A loop proline, lying beside a stretch of helical surface, is the landmark of this site on a DUF2255 family protein from the Terrabacteria group. The binder is a nanobody (VHH). All structures and effects on binding described here are computed by a predictive model, not measured at the bench.

Target sequence: MAAPFPPSLLRRLSRAYSIKIETRDRADAPWHRTTVWVAVDQATGAVYVRSVRGPRGNWYRRLLANPQGSVAVSDERVGVKAVPATADEITLVSDLFQRKYANDQHMLAIQRPEVVPATFQLVPAEV

Starting nanobody: QVQLVESGGGLVQPGGSLRLSCAASGFTFSDYGFNWYRQVPGQGLEWVTSISYKGLTVYADSVKGRFTVSRDNPKSTVSLQMNSLKPEDTGVYYCMAAGVFITGDYHWGQGTQVTVSS

A model of the two together, with the target as the first chain:
């Protein structure tokens, strides 16, 4: 069972407009850093990300192949494991993004039917 | 109460055909687009096809030419005709209704199993 994220990190993730997700093809490959939206479910502390490019997004494809990654927010870098979202979580994340990013130009794109499956829960993990 | 019920799944040999149905109730059917997703246990959902509220269709590359989605507004049903089935089409198929006027207004069915095996 994965441990939860610390409360102070959850607050930073909730408040941040975006974060950096760091992904790589394999353990010995170079890291790639991508700015992404992030949502936190306040009821559970679960952390979610979604690719606006859907399944074709490079960072999404990397995490499918190698689910070990990290996130950077402010001065903090934390190891994570990416877990594909369930149908219920896809709906939840669309609602969370609607609340957090209501006026952003990318809102319609990130809610498209072909895009929404490209959603992960991030759980704490060692990098 | 909103309800989507998928049916028509089953076991079929490679090269065979199945027709899935999604029966909708509890909302104004014509105000919704519909989507089919599929899932293999232990993997994420994969988008298969969409049909807009006006009837425009879009297909994932992996199913183009083999699958046809359609809707019957008077009967409040969406259908997925699946031809030339392959083992990689195996999975649980979910119907999802997406509201045209409210972003994130999604309703999911419980799924129907499709198994393509020799």
């Amino acid at each position: 069972m994965a441990a939860p994220f610390p409360p102070s990190l959850l607050r930073r993730l909730s408040r941040a407009y975006s974060i950096k997700i760091e992904t790589r093809d394999r353990a010995d490959a170079p890291w790639h850093r991508t700015t992404v939206w992030v949502a936190v479910d306040q009821a559970t502390g679960a952390v979610y990300v979604r690719s606006v490019r859907g399944p074709r997004g490079n960072w999404y494809r990397r995490l499918l192949a190698n689910p070990q990654g990290s996130v950077a927010v402010s001065d903090e870098r934390v190891g994570v494991k990416a877990v594909p979202a369930t149908a219920d979580e896809i709906t939840l994340v669309s609602d969370l993004f609607q609340r957090k990013y209501a006026n952003d130009q990318h809102m319609l794109a990130i809610q498209r039917p072909e895009v929404v499956p490209a959603t992960f829960q991030l759980v704490p993990a060692e990098v | 109460q909103v309800q989507l019920v998928e049916s028509g799944g089953g076991l079929v040999q490679p090269g065979g055909s199945l027709r899935l149905s999604c029966a909708a109730s509890g909302f104004t059917f014509s105000d919704y687009g519909f989507n089919w997703y599929r899932q293999v246990p232990g993997q994420g959902l994969e988008w298969v096809t969409s049909i807009s509220y006006k009837g425009l269709t879009v297909y994932a590359d992996s199913v183009k030419g083999r699958f046809t989605v359609s809707r019957d507004n008077p009967k409040s049903t969406v259908s997925l005709q699946m031809n030339s089935l392959k083992p990689e089409d195996t999975g649980v198929y979910y119907c999802m209704a997406a509201g045209v006027f409210i972003t994130g207004d999604y309703h999911w069915g419980q799924g129907t199993q499709v198994t393509v095996s020799s």

Numbering is sequential along each chain, not by an antibody scheme. The proline is target P113, and the nanobody meets it with N35 of CDR1 and the framework residues Y37 and W47. Nanobody L45, W108 and part of CDR3 lie against the helices. Every substitution is made in the template, meaning the best nanobody so far, which stays in place until a variant improves on it.

## Variant 1

What does S50D do in CDR2?

Prediction: Computed binding goes down sharply. The serine only grazes target P113, and with aspartate the nanobody cannot be placed reliably. A carboxylate is costly to remove from water, and a proline probably offers nothing in return.

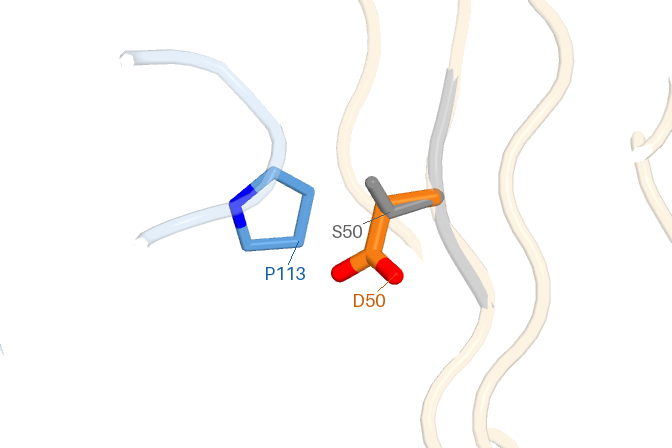
S50D is overlaid on the template's pose near target P113, with the old side chain gray, the new one orange and the target blue. In every panel, a dashed line is a polar contact in that particular model; the discussion ignores those that don't recur across predictions.

## Variant 2

How does S50A+Y106D fare?

Prediction: The pair is predicted to be very harmful. In the template, Y106 of CDR3 rests against target T91, S94 and V116 and hydrogen-bonds to the backbone of Q111. Aspartate probably cannot replace that broad ring, though the variant's pose is uncertain and the alanine may share the blame.

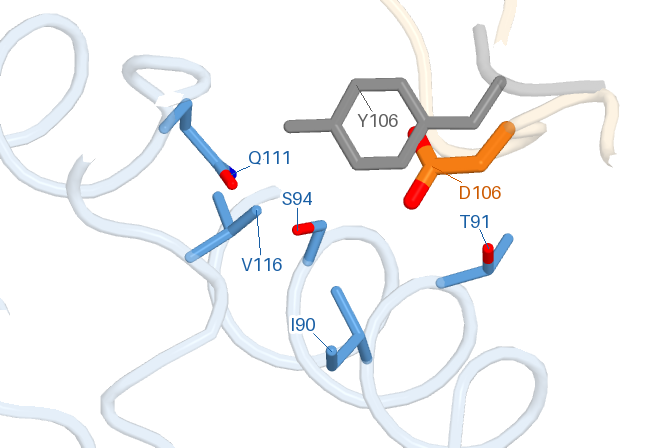
Y106D is overlaid on the template's pose among target I90, T91, S94, Q111 and V116.

## Variant 3

What follows from N35F+G104R?

Prediction: Computed binding goes far down. Nanobody N35 sat against target P113, while G104 in CDR3 just brushed target S94. Both replacements are much larger, so crowding at either spot could explain why no dependable complex emerges.

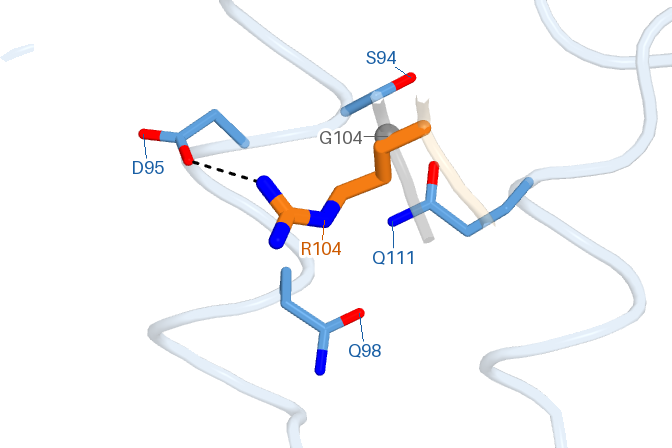
G104R is shown with target S94, D95, Q98 and Q111.

## Variant 4

What is the effect of T103D+Y106K, both in CDR3?

Prediction: Together they are predicted to be very harmful. Threonine lay against target Q111, and tyrosine reached the same residue's backbone. The new arrangement is unresolved, but charged groups may be poor substitutes for that packing.

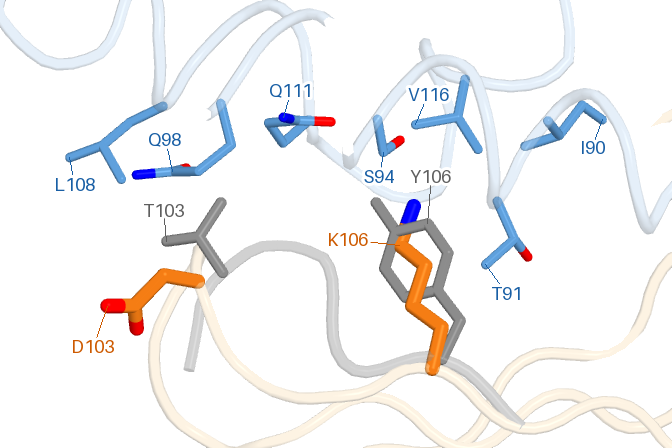
T103D+Y106K is overlaid on the template's pose near target T91, S94, Q111 and V116.

## Variant 5

What happens with N35D alone?

Prediction: Computed binding goes down steeply, leaving no trustworthy pose. Aspartate is nearly the same shape as asparagine, so the likely cause is its negative charge beside target P113, or the loss of the amide's hydrogen-bond donor.

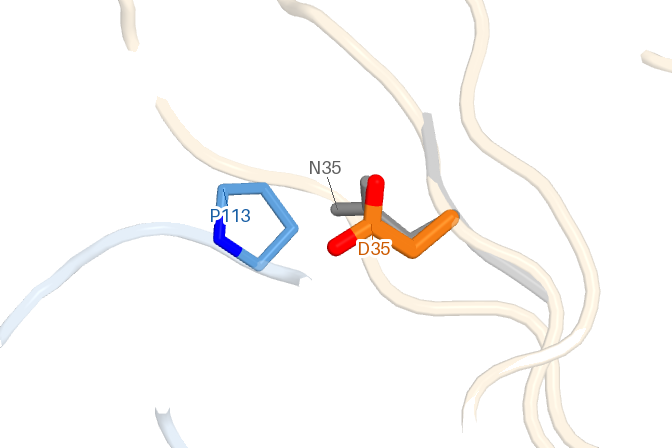
N35D is overlaid on the template's pose beside target P113.

## Variant 6

How does S50D+Y106F compare with the template?

Prediction: This combination is predicted to be strongly harmful, and its placement is unclear. Phenylalanine keeps the ring that met target T91 and S94 but lacks the hydroxyl. Since S50D is already damaging alone, the hydroxyl's value cannot be judged.

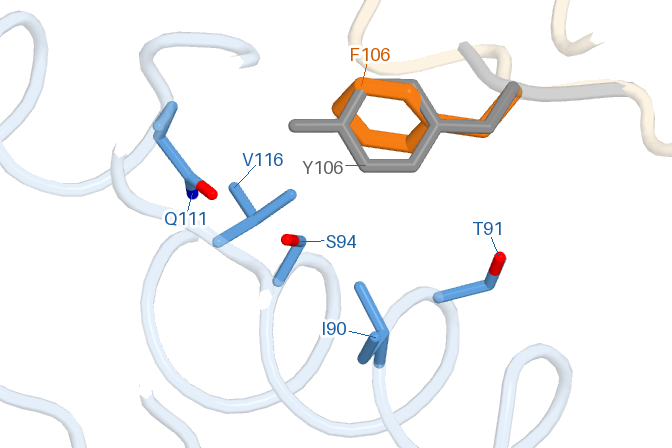
Y106F is overlaid on the template's pose near target T91, S94, Q111 and V116.

## Variant 7

What does G104Q+Y106T bring?

Prediction: Computed binding goes down a long way, with no settled geometry. Threonine is probably too short to span target T91, S94 and V116 as tyrosine did. Glutamine may also restrict a loop that glycine left flexible.

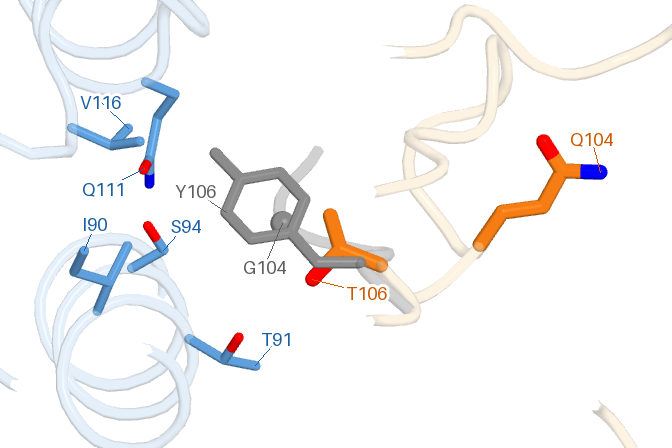
G104Q+Y106T is overlaid on the template's pose near target T91, S94, Q111 and V116.

## Variant 8

Where does N35D+G104H lead?

Prediction: It is predicted to be very harmful, and the new contacts cannot be established. Aspartate in place of the asparagine beside target P113 could account for the loss, so little is learned about histidine near target S94.

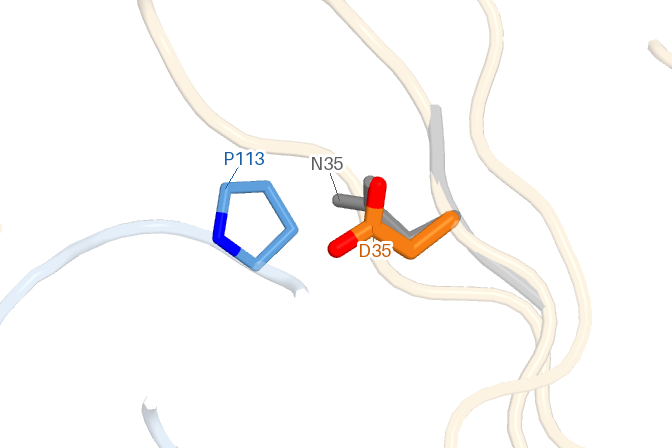
N35D is overlaid on the template's pose next to target P113.

## Variant 9

What does Y106L do by itself?

Prediction: Computed binding goes down, though less severely than in the earlier variants, and the pose is again doubtful. Leucine is hydrophobic but has neither a flat ring nor a hydroxyl. This suggests that the target surface around T91, S94 and Q111 needs more than a greasy side chain.

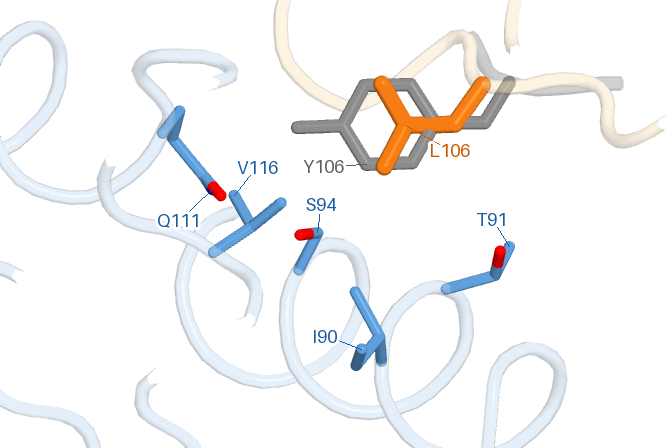
Y106L is shown with target I90, T91, S94, Q111 and V116.

## Variant 10

How does the nanobody respond to G104S+Y106G?

Prediction: The substitutions are predicted to be highly harmful, yielding no convincing complex. Glycine removes the whole side chain that covered target T91, S94 and V116. That is the likelier cause, although the serine's effect is not separated from it.

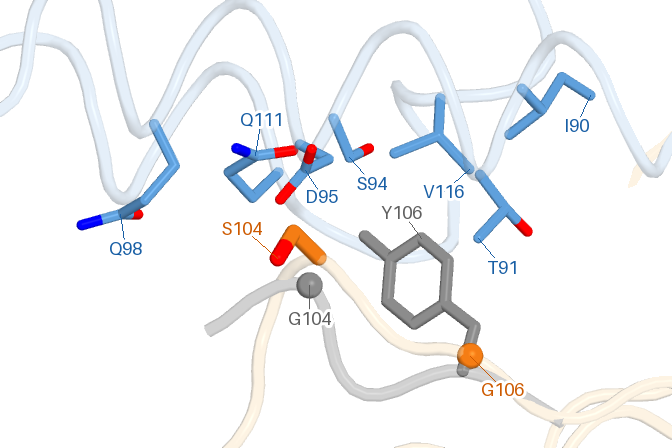
G104S+Y106G is overlaid on the template's pose near target T91, S94, Q98, Q111 and V116.

## Variant 11

What comes of T103D on its own?

Prediction: Computed binding goes down heavily. Threonine leaned on target Q111, whereas the aspartate variant finds no clear position. Trading a methyl-bearing side chain for a charge probably suits this patch poorly, with hydrophobic target L108 nearby.

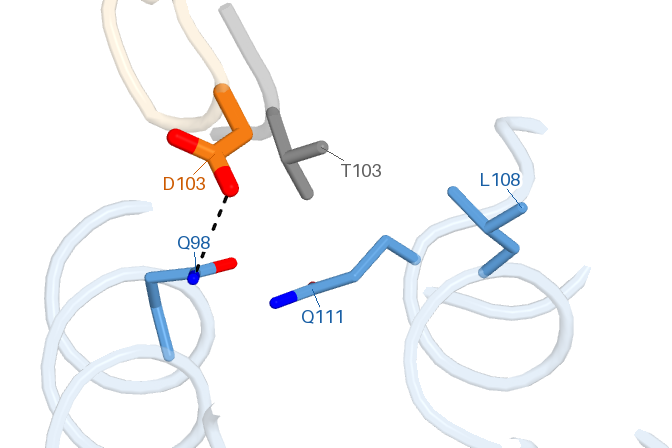
T103D is shown with target Q98, L108 and Q111.

## Variant 12

What does I102L+T103I do in CDR3?

Prediction: Computed binding goes up, and this variant becomes the template. Nanobody I103 keeps the contact with target Q111 and adds Q98. L102 skims target Q98 where isoleucine had no lasting contact, while nanobody Y106 loses its packing against target V116. The extra nonpolar surface at 103 plausibly helps, but neither substitution is tested alone.

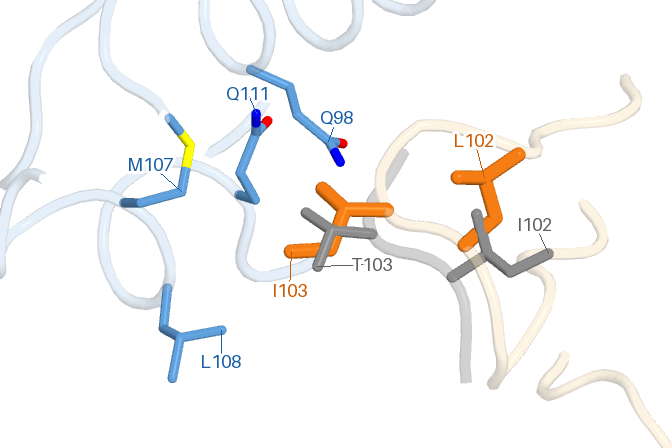
I102L+T103I is shown with target Q98, M107, L108 and Q111.

## Variant 13

How does S50I+G104D fare on this template?

Prediction: The pair is predicted to be very harmful, and no firm pose results. Nanobody S50 lightly touched target P113, and G104 skirted target T91, S94 and Q98. Isoleucine may be too bulky, or aspartate may crowd the helix and repel target D95.

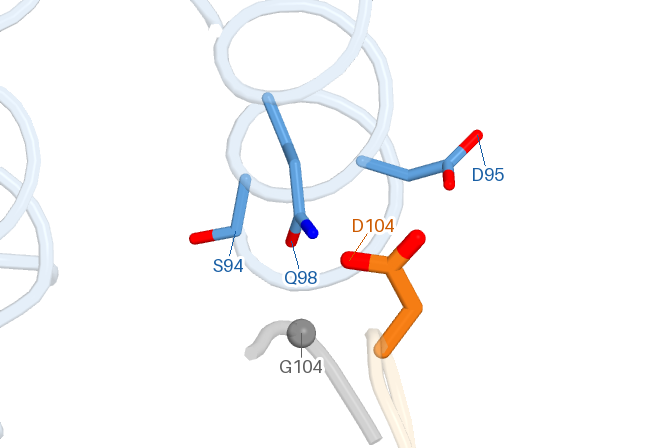
G104D is overlaid on the template's pose near target S94, D95 and Q98.

## Variant 14

What follows from S50T+I103F?

Prediction: Computed binding goes up sharply, and both substitutions enter the template. Like isoleucine, F103 lies against target Q98 and Q111, but it also reaches M107 and L108, and its backbone hydrogen-bonds to Q98. Nanobody T50 only grazes target P113, as serine did. An aromatic ring covering hydrophobic side chains is the likelier explanation, though threonine may contribute.

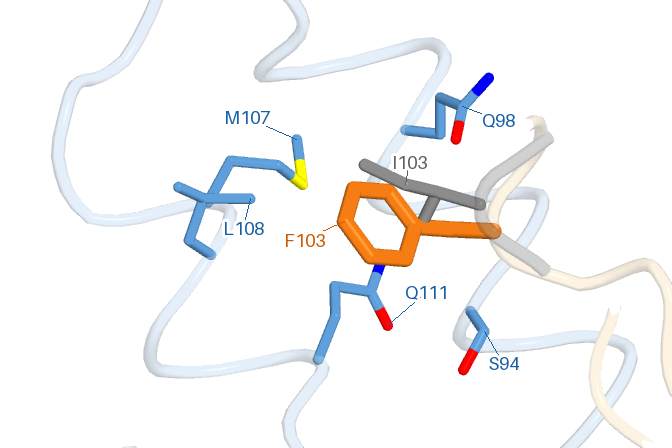
I103F is shown with target S94, Q98, M107, L108 and Q111.

## Variant 15

What is the effect of V58A in CDR2?

Prediction: It is predicted to be helpful and is carried forward. Neither valine nor alanine touches the target consistently, so the contacts do not explain the gain.

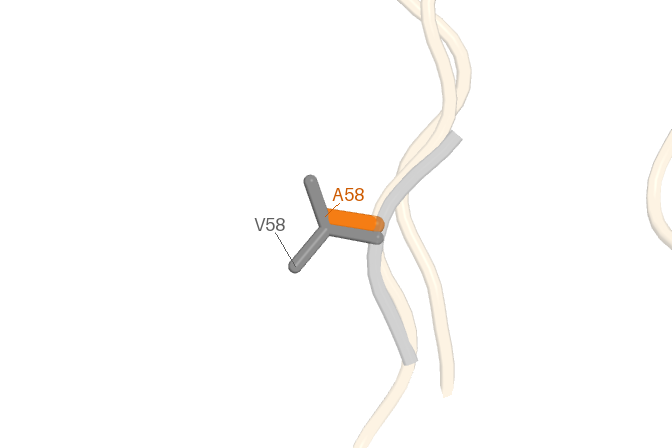
V58A is shown with no target residue close enough to draw.

## Variant 16

What happens with N35G+F103L?

Prediction: Computed binding goes far down, and the template stands. Glycine removes the side chain that met target P113, and leucine gives up the ring that spanned target Q98, M107, L108 and Q111. Either loss could be responsible, and the modelled complex is too uncertain to say which.

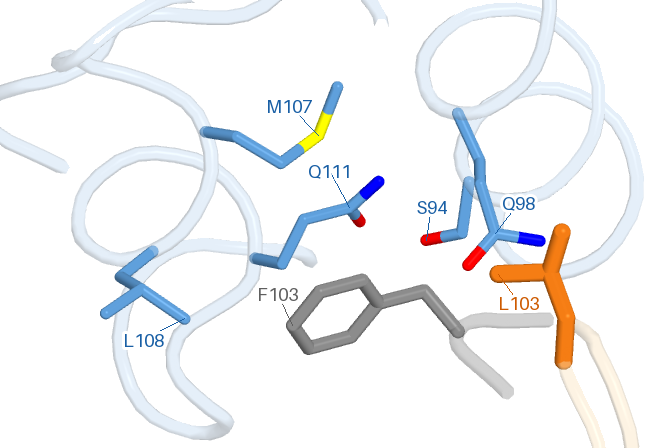
F103L is overlaid on the template's pose near target Q98, M107, L108 and Q111.

## What the target wants

The best design carries S50T+V58A+I102L+T103F. Its computed binding is far above that of the starting nanobody, and its interface is predicted with confidence.

Final nanobody: QVQLVESGGGLVQPGGSLRLSCAASGFTFSDYGFNWYRQVPGQGLEWVTTISYKGLTAYADSVKGRFTVSRDNPKSTVSLQMNSLKPEDTGVYYCMAAGVFLFGDYHWGQGTQVTVSS

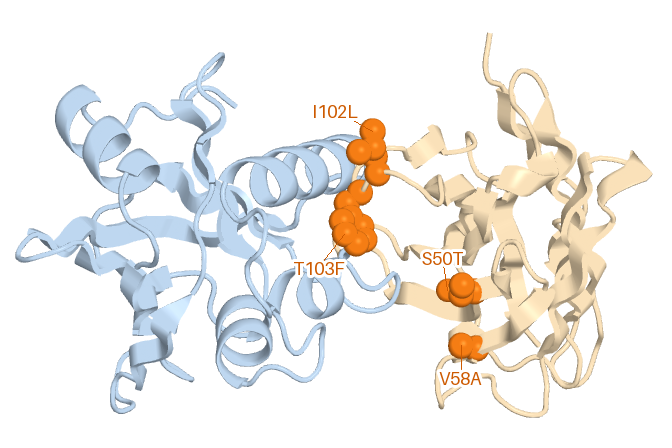
The final complex shows the target in pale blue and the nanobody in pale orange, with side chains that differ from the start as orange spheres.

The predictions favor a binder that surrounds target P113 with a neutral N35 and aromatic Y37 and W47, with Y37 hydrogen-bonding to the proline's backbone. In the final model, nanobody L45 and W108 cover target A87, W108 hydrogen-bonds to target T91, and nanobody D61 forms a salt bridge with target R56. These framework residues are never varied, so their importance is inferred from contacts alone.

In CDR3, the predictions favor a large hydrophobic side chain at 103, with phenylalanine against target Q98, M107, L108 and Q111. They also favor tyrosine at 106, which ends up resting on target T91 and S94 and hydrogen-bonding to S94. A small, neutral residue at nanobody position 50 and glycine at 104 are the cautious choices, although 104 is only ever changed alongside another position. The clearest things to avoid are aspartate at nanobody positions 35, 50 or 103 and the loss of Y106.